Reading an antibody interface on hemerythrin

The surface this antibody Fv covers on hemerythrin, a protein from Pseudomonadota, is mostly helical. A small nonpolar patch lies among charged and polar side chains, with loops at its edges.

Target sequence: MPSTTATRSTAVRKSSTKASPRTPDAVTLLRADHKKVSDLFDQFEKSRSTAKKRQLVAQICQELTVHAQVEEEIFYPEVQAALRDKELVPEAKVEHQSIKDLIAAVEGVEPYGEDYDAKVKVMSEWVKHHVKEEQNEMFPKAKKSKLDLVELGQRLQSRKDELLAQYPTSH

Starting heavy and light variable domains: VH: QVQLVQSGAEVKKPGASVKVSCKAFGYTFTLFLIHWVRQAPGQGLEWVGWIITNNGNTNYAQKFQGRVTMTRDTSISTAYMELSRLRSDDTAVYYCARQGWLFGALDIWGQGTMVTVSS VL: DIQMTQSPSSVSASVGDRVTIACRASESIYLSLNWYQQRPGKAPQLLIYAASSLQSGVPSRFSGSGSGTDFTLTINSLQPEDFATYYCQQSNYQRSTFGGGTKLEIK

Modelled complex:
């Protein structure tokens, strides 16, 4: 699949020769992010290692931050315009701010004690709620709209790759 | 308490090198990038570069390529910036700053290290 | 590298005023724009990240807006402690850049 950066100045191109897709459409890509984060939260709950917990929280927060950023920069503006939405996108942004505040609360804090685990648990519940609202309401409406979700997915993936280049590599 | 503490002021002659240290406290050093930013007297902020503290990978502003080296010692949670072949216009306060997890923002700054280059 | 242009370079205002500072990027940086306050003799401090999100502990009289290339920092009801120099910074690319700064002076 192409790794080229999509541009806003170009009319959406629809290829009549579409081969086996490699780049997921926008909804598929965002659902995959949601699943990855859910799996990481499950691993955190099962972990008893301080070192593992530290690594998992850093990875969770990286995934959430990049995910929220590409949604706010690219996905939400396109969805809001296409749906003439006055409720779903503004609500999702408020939920994003709550998640950002929870990321800040665990940022760089050593994963000791019940209070830390409680913060991560609360973060997982807010993420779960946010994900459910997107997947049950916003995504179905985006799929029924005139949005070119394949083109949008390419833009999201390109931007995601760009942002990830600035994060520490987990080993 | 999360903080970055830098080494003390330096006075150097043109042609010399300077190495500034930046020690992290209160957080896991290897989970965050460290940036270096300088400020000449009466001037604005100028980005020098960053280091990924986990693996040591760096990125430098073009203007400093070939003269700056950023390193770190993870065993003591300390980042370093070395600037070589100093000239008078390198006189500045050099800051280290941590890149937090949110949107590339520099959320914790060191107190700054004055480097004076004079004959 | 992305050029960041701040305006004005300085502004004088009275306590209680509303002040607006602009920052323009030479190409789209989406929402990857951060604002810093630097008081005289002190290190910079993060005020706003992601164009409009307030850093913890920052008073609500500060707000940020914009996306793409045009961004604004607004201070409502200016206080004496707000006179400082303000910098925007883009974090969209691997090589970050700062605006030239805006010095806010109290009349």
């Amino acid at each position: 699949m192409p790794s080229t950066t999509a541009t806003r100045s170009t009319a959406v191109r629809k290829s009549s020769t579409k081969a086996s897709p490699r780049t997921p459409d926008a909804v598929t890509l965002l659902r995959a992010d949601h699943k990855k984060v859910s799996d990481l939260f499950d691993q955190f709950e099962k972990s008893r290692s301080t070192a593992k917990k530290r690594q998992l929280v850093a990875q969770i927060c990286q995934e959430l931050t990049v995910h929220a950023q590409v949604e706010e920069e690219i996905f939400y503006p396109e969805v809001q315009a296409a749906l003439r939405d006055k409720e779903l996108v503004p609500e999702a942004k408020v939920e994003h701010q709550s998640i950002k505040d929870l990321i800040a609360a665990v940022e760089g804090v050593e994963p000791y004690g019940e209070d830390y685990d409680a913060k991560v648990k609360v973060m997982s519940e807010w993420v779960k709620h946010h994900v459910k609202e997107e997947q049950n309401e916003m995504f179905p409406k985006a799929k029924k709209s005139k949005l070119d979700l394949v083109e949008l997915g390419q833009r999201l993936q390109s931007r995601k790759d760009e942002l990830l280049a600035q994060y520490p590599t987990s080993h | 308490q999360v903080q970055l503490v830098q080494s003390g002021a330096e006075v150097k002659k043109p042609g010399a090198s300077v190495k500034v240290s930046c020690k992290a406290f209160g957080y896991t050093f290897t989970l965050f990038l460290i940036h270096w930013v300088r400020q000449a007297p009466g001037q604005g902020l100028e980005w020098v570069g960053w280091i990924i503290t986990n693996n040591g990978n760096t990125n430098y502003a073009q203007k400093f390529q070939g003269r700056v080296t950023m390193t770190r010692d993870t065993s003591i949670s300390t980042a370093y910036m070395e600037l070589s072949r100093l000239r008078s216009d390198d006189t500045a306060v050099y800051y280290c700053a941590r890149q937090g997890w949110l949107f590339g923002a520099l959320d914790i700054w060191g107190q700054g290290t004055m480097v004076t280059v004079s004959s | 590298d992305i050029q960041m242009t701040q305006s004005p370079s300085s502004v004088s205002a009275s306590v209680g005023d509303r002040v607006t500072i602009a920052c323009r990027a030479s190409e789209s940086i989406y929402l990857s724009l951060n604002w810093y306050q630097q008081r005289p003799g002190k290190a910079p401090q993060l005020l706003i990240y992601a164009a409009s999100s307030l850093q913890s502990g920052v008073p609500s009289r500060f707000s940020g807006s914009g996306s793409g290339t045009d961004f604004t920092l607004t201070i409502n009801s200016l206080q004496p402690e707000d006179f400082a120099t303000y910098y925007c910074q883009q974090s969209n690319y691997q090589r970050s850049t700062f605006g030239g700064g805006t010095k806010l002076e109290i009349k």

Every structure and outcome here is a computed prediction, and none is a laboratory measurement. Numbering is sequential along each chain. Binder residues are marked heavy or light, and their partners belong to the target.

At the start, heavy Trp101, Leu102 and Phe103 in CDR-H3 lie across the helices, covering target Val57, Ala58, Cys61, Thr65, Lys100 and Ile103. The light chain makes hydrogen bonds to target Gln69, Gln97, Arg159 and Gln166. Each mutant is built on the running best and compared with it.

How does the heavy Leu33Asn mutant fare against the starting design?

Result: It is predicted to fare better, and it becomes the running best. In CDR-H1, the leucine rests against target Pro168, whereas the asparagine forms a hydrogen bond to the backbone of target Gln166. An exposed backbone offers polar partners that leucine cannot use, which probably explains the gain. It comes despite the loss of a salt bridge between heavy Arg98 and target Glu107.

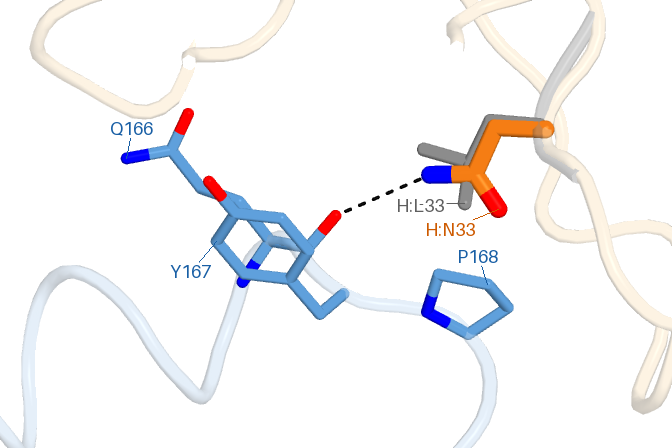
Heavy Leu33Asn, with the old side chain in gray, the new one in orange, and target Gln166, Tyr167 and Pro168 in blue. In every panel, a dashed line is a polar contact in that particular model; the discussion ignores those that don't recur across predictions.

Do heavy Asn33Tyr, light Tyr49Arg and light Asn92Asp together raise binding?

Result: They don't; they lower predicted binding sharply. Beforehand, heavy Asn33 bonds to the backbone of target Gln166, light Tyr49 in the framework bonds to target Gln97, and light Asn92 in CDR-L3 bonds to target Arg159 and Gln166. The mutant cannot be placed reliably on the target, so its contacts are unknown. Disturbing three hydrogen-bonding sites at once may be too much, but no single swap can be blamed.

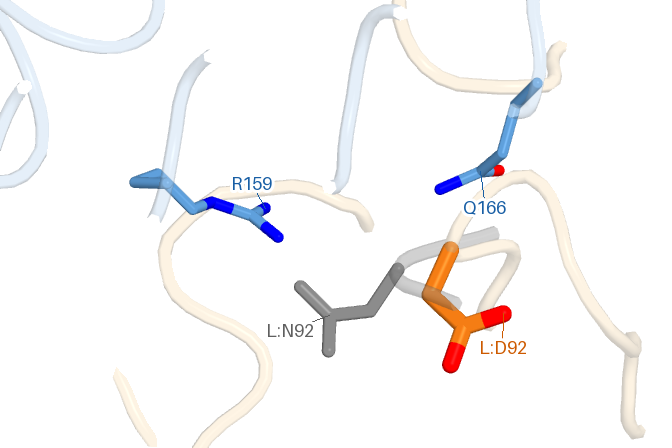
Light Asn92Asp, laid onto the earlier design's pose near target Arg159 and Gln166.

Does light Ser91Lys cost us anything in binding?

Result: Yes, a great deal of predicted binding is lost. This CDR-L3 serine only grazes target Gln166, and with lysine there is no dependable model of the complex. A long, charged side chain may not fit where a small one sits, so even a position with little contact can be sensitive.

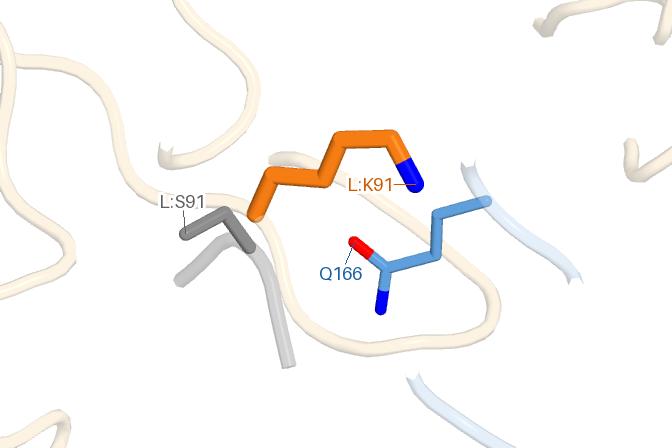
Light Ser91Lys beside target Gln166.

How does a mutant with heavy Leu102Val and light Ser53Asp compare with the running best?

Result: It is computed to fare far worse. Heavy Leu102 lies against target Lys100 and Ile103, and light Ser53 in CDR-L2 bonds to target Gln97. Where the mutant would sit is uncertain. Valine has less reach than leucine, and aspartate puts a charge into a neutral contact, so either or both could be responsible.

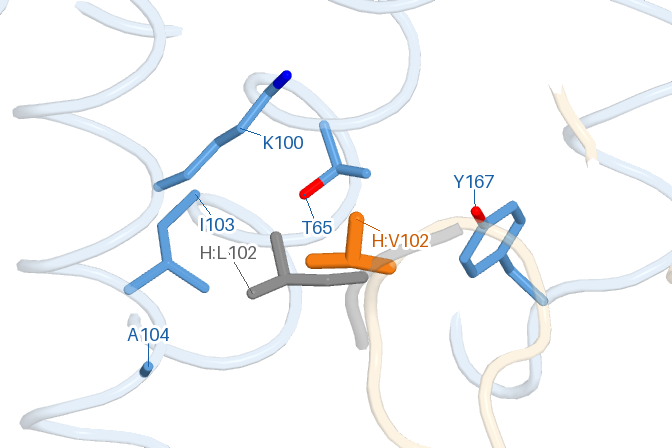
Heavy Leu102Val, overlaid on the earlier pose among target Thr65, Lys100, Ile103 and Ala104.

Does light Tyr49Phe strengthen binding?

Result: It doesn't; modelled binding falls. The framework tyrosine forms a hydrogen bond to target Gln97, while phenylalanine keeps no consistent contact with the target. The two differ only by a hydroxyl, which suggests that the polar tip matters on this part of the surface.

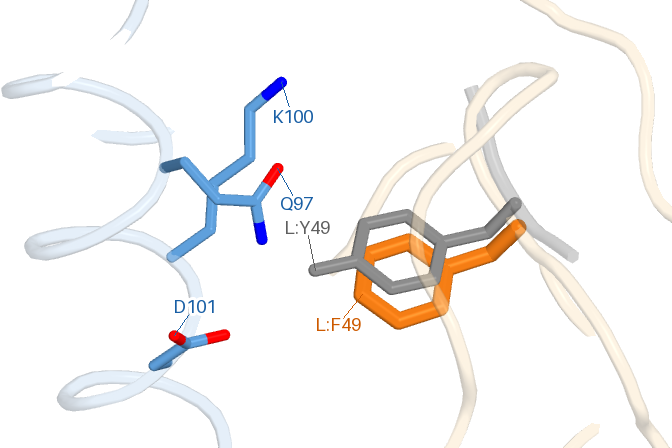
Light Tyr49Phe near target Gln97, Lys100 and Asp101.

Is there a price for heavy Leu102Asp?

Result: Yes, the predicted loss is large. Leucine sits against target Ile103 and Lys100, whose long side chain is nonpolar for much of its length. The aspartate mutant yields no trustworthy placement. The likely trouble is that a carboxylate is costly to strip of water and replaces little of leucine's packing, even with a lysine nearby.

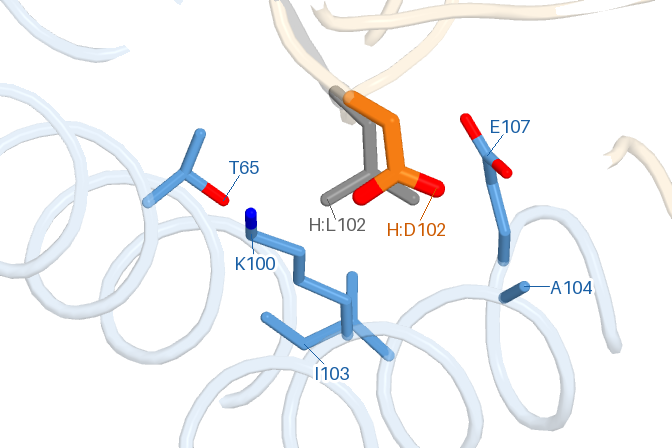
Heavy Leu102Asp, set onto the earlier pose near target Lys100, Ile103, Ala104 and Glu107.

How does the light Ser32Tyr mutant fare?

Result: It fares far worse in the prediction. The CDR-L1 serine makes a hydrogen bond to target Gln69, and with tyrosine the complex cannot be modelled with confidence. Both residues carry a hydroxyl, but tyrosine holds it at the end of a large ring, which probably overshoots the partner and crowds the interface.

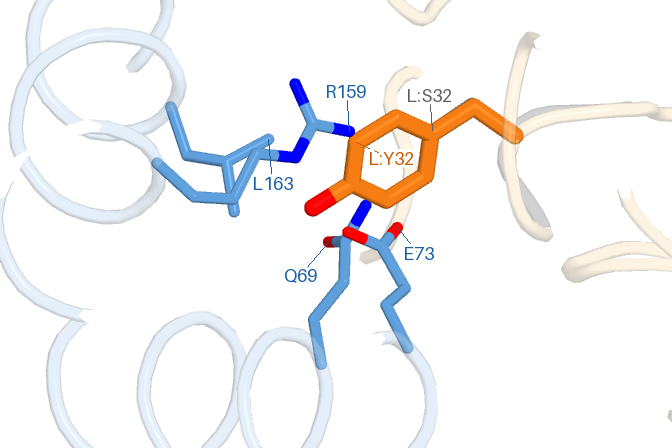
Light Ser32Tyr, superimposed on the earlier pose with target Gln69, Glu73, Arg159 and Leu163.

Does light Tyr93Glu raise binding?

Result: It is predicted to, and this mutant becomes the running best. The CDR-L3 tyrosine brushes target Glu162 and Gln166, and the glutamate brushes only Gln166. Elsewhere, heavy Trp50 in CDR-H2 comes to rest against that same glutamine. The swapped residue's own contacts do not explain the gain, which may be indirect.

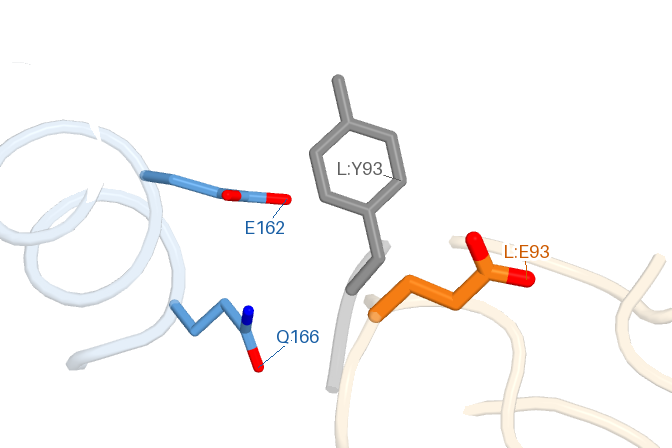
Light Tyr93Glu beside target Glu162 and Gln166.

Does light Ser53Asn cost us any binding?

Result: No cost; predicted binding roughly holds, and the running best keeps its serine. The hydrogen bond from this position moves from target Gln97 to Lys100, and light Tyr49 also loses its bond to Gln97. The new bond may compensate. This cautions us against attributing the earlier light Tyr49Phe loss wholly to one hydrogen bond.

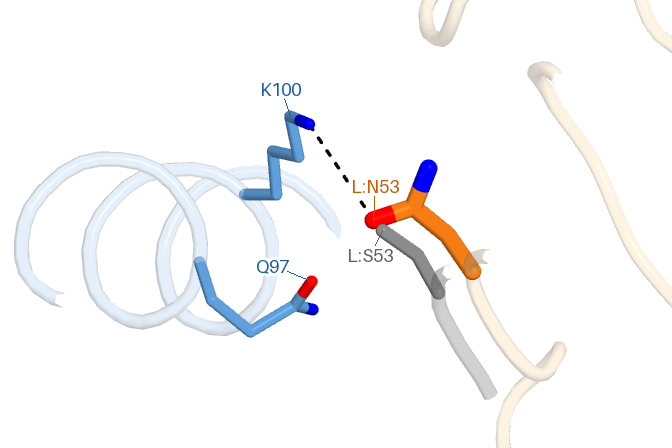
Light Ser53Asn with target Gln97 and Lys100.

How do heavy Phe103Trp and heavy Ala105Arg fare together?

Result: They are computed to fare better, and both CDR-H3 swaps are carried forward. Phenylalanine contacts target Gln69 and Lys100, while the broader tryptophan also covers Thr65, Ala68 and Glu72. Alanine has no lasting contact, but arginine reaches target Glu107 and forms a salt bridge.

Light Glu93 also gains a backbone hydrogen bond to target Gln166, while a few contacts disappear, including the backbone bond from heavy Trp101 to target Tyr167. Wider packing and charge pairing are both plausible benefits, and this mutant cannot separate them.

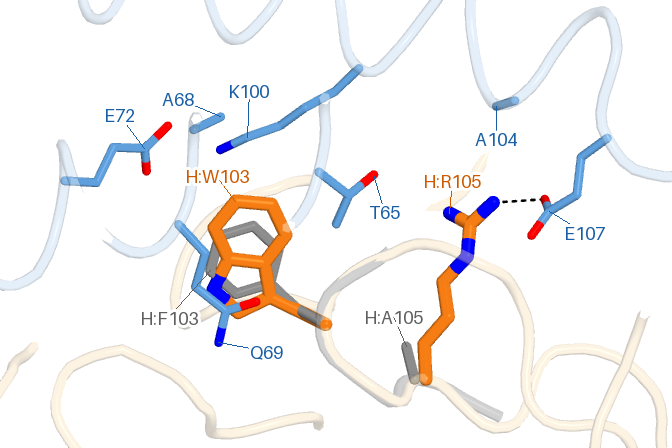
Heavy Phe103Trp and heavy Ala105Arg with target Thr65, Ala68, Gln69, Glu72, Lys100 and Glu107.

Does light Gln94Glu improve binding?

Result: It doesn't; modelled binding is about flat, and the swap is not kept. Either residue at this CDR-L3 position lies against target Gln166, so their similar shape seems to matter more than their charge. Heavy Trp101 gains contact with target Gln62, and heavy Leu102 with target Ala104, without a clear benefit.

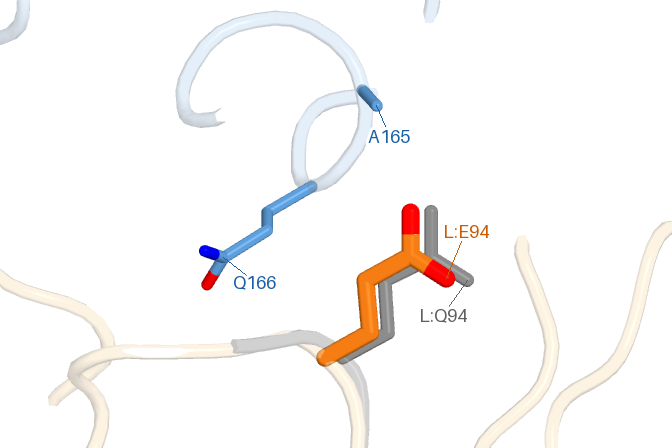
Light Gln94Glu next to target Ala165 and Gln166.

Do we give up anything with heavy Arg105His, light Tyr30Arg and light Asn92Trp?

Result: Yes, expected binding drops steeply. Histidine loses the salt bridge to target Glu107. In CDR-L1, light Tyr30 lies against target Glu73 and Arg159, whereas arginine hardly reaches Glu73. Tryptophan at light 92 leans on target Arg159 but gives up the hydrogen bonds to it and to Gln166.

The whole binder also shifts. The region around CDR-L2 gains contacts with target Gln97 and Lys100, while heavy Thr28 lets go of target Arg54 and Glu110. The lost polar pairings probably contribute, though each swap's share is unknown.

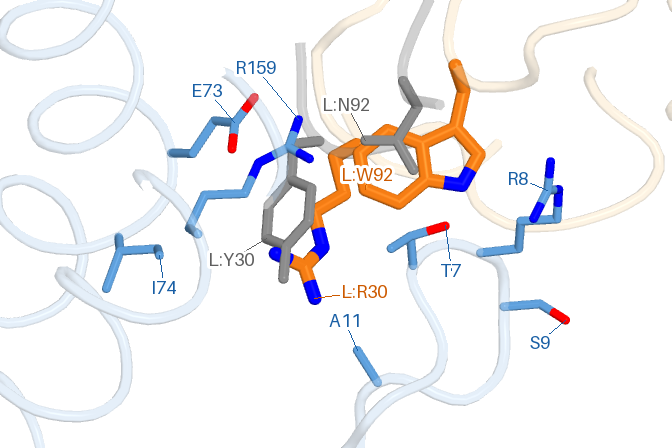
Light Asn92Trp and light Tyr30Arg with target residues including Glu73, Ile74 and Arg159.

How does a mutant carrying heavy Leu31Phe, heavy Asp107Tyr and light Leu31Tyr compare?

Result: It is predicted to fare better, and all three swaps join the running best. In CDR-H1, phenylalanine keeps leucine's contacts with target Arg54 and Ala58 and adds Gln55. In CDR-H3, heavy Asp107 holds a negative charge close to target Glu107, and the neutral tyrosine only skims that residue. Light 31, in CDR-L1, goes from resting on target Glu72 to faint contact with Glu72 and Lys93.

Heavy Arg98 regains its salt bridge to target Glu107, and heavy Asn54 meets target Pro168, although heavy Thr28 and Trp101 lose hydrogen bonds. Relief of charge repulsion and broader packing could both help, but neither is tested alone.

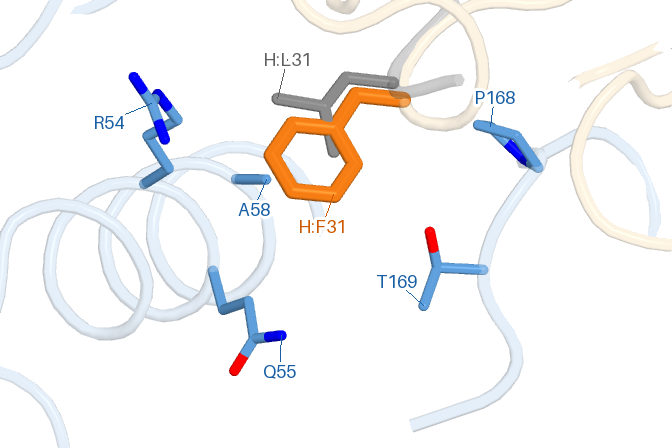
Heavy Leu31Phe with target residues including Arg54, Gln55 and Ala58.

Do heavy Thr30Val and light Ser91Asn raise binding?

Result: They don't; computed binding stays about level, and neither is kept. Heavy 30, in CDR-H1, has only glancing contact with target Pro168 before and after, as does light 91 with target Gln166. The heavy Arg98 salt bridge and the backbone bond from light Asn92 to target Gln166 drop out with no evident penalty. In this pairing, light 91 accepts asparagine, so the earlier trouble with lysine may reflect its length or charge.

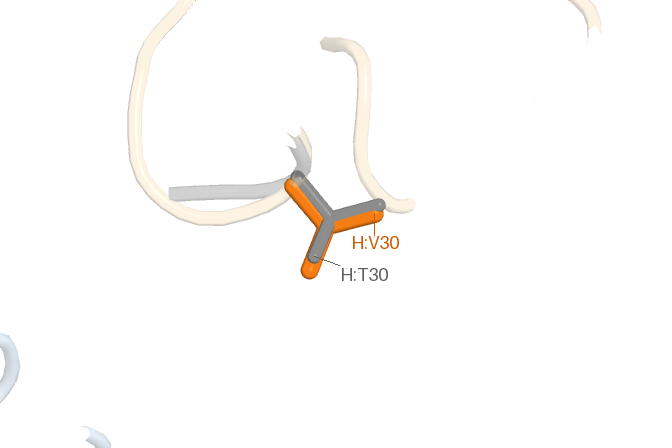
Heavy Thr30Val, with no target residue near enough to be drawn.

Does light Tyr30Ile cost us anything?

Result: Yes, predicted binding is lost. Isoleucine keeps the contact with target Glu73 but not with Arg159. New hydrogen bonds form from heavy Asn54 to the backbone of target Thr169 and from light Tyr31 to target Glu72, while heavy Trp103 loses touch with target Ala68 and Glu72. A flat aromatic ring probably spans the glutamate and arginine better than a short, branched side chain does.

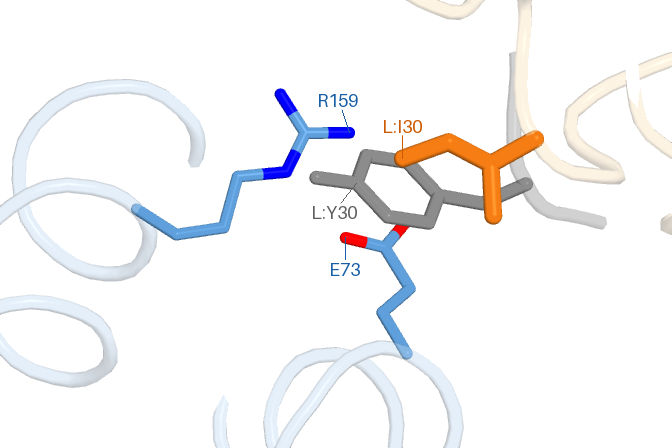
Light Tyr30Ile beside target Glu73 and Arg159.

How do heavy Phe32Arg and heavy Gly100Leu fare as a pair?

Result: They are modelled to fare far worse. The CDR-H1 phenylalanine covers target Glu107 and Gly108, and the CDR-H3 glycine just reaches Glu107. No reliable arrangement emerges for the mutant. Arginine might seem a good partner for glutamate, but it removes an aromatic surface, and leucine adds bulk where the loop may need glycine's small size or flexibility. Either could account for the loss.

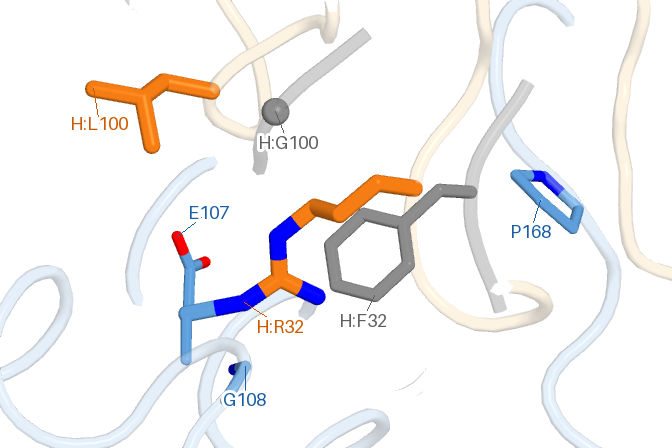
Heavy Phe32Arg and heavy Gly100Leu near target Glu107, Gly108 and Pro168.

The best design overall carries heavy Leu31Phe, Leu33Asn, Phe103Trp, Ala105Arg and Asp107Tyr, with light Leu31Tyr and Tyr93Glu. It is predicted to bind far better than the start, and its interface is modelled with confidence.

Final sequence: VH: QVQLVQSGAEVKKPGASVKVSCKAFGYTFTFFNIHWVRQAPGQGLEWVGWIITNNGNTNYAQKFQGRVTMTRDTSISTAYMELSRLRSDDTAVYYCARQGWLWGRLYIWGQGTMVTVSS VL: DIQMTQSPSSVSASVGDRVTIACRASESIYYSLNWYQQRPGKAPQLLIYAASSLQSGVPSRFSGSGSGTDFTLTINSLQPEDFATYYCQQSNEQRSTFGGGTKLEIK

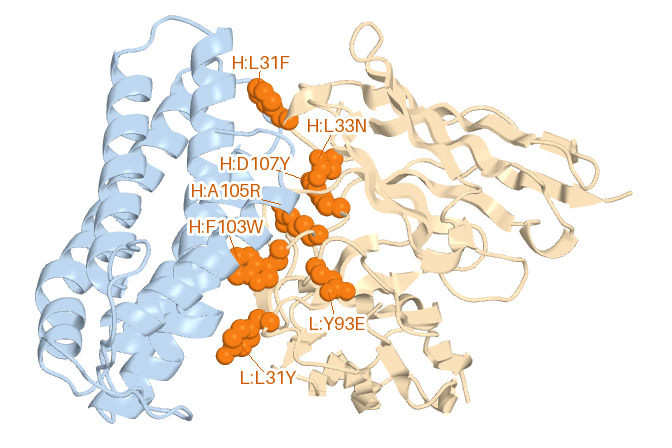
The whole final complex, with the target in pale blue, the binder in pale orange and the side chains that differ from the start as orange spheres.

On this target, the predictions favor a nonpolar centre built from heavy Trp101, Leu102 and Trp103, flanked by aromatic rings at heavy 31 and 32 and at light 30. Around target Glu107, they favor arginines at heavy 98 and 105 and a neutral residue at heavy 107, although that evidence comes from combined swaps. They also favor compact hydrogen-bonding side chains: heavy Asn33 for the backbone of target Gln166, light Ser32 for target Gln69 and light Asn92 for target Arg159. Tyrosine is preferred to phenylalanine at light 49, and glutamate to tyrosine at light 93, while light 53 tolerates asparagine and light 94 tolerates glutamate.

The predictions argue against a negative charge at heavy 102, a bulky ring at light 32, a long charged side chain at light 91, and replacing heavy Phe32 and Gly100 together with arginine and leucine.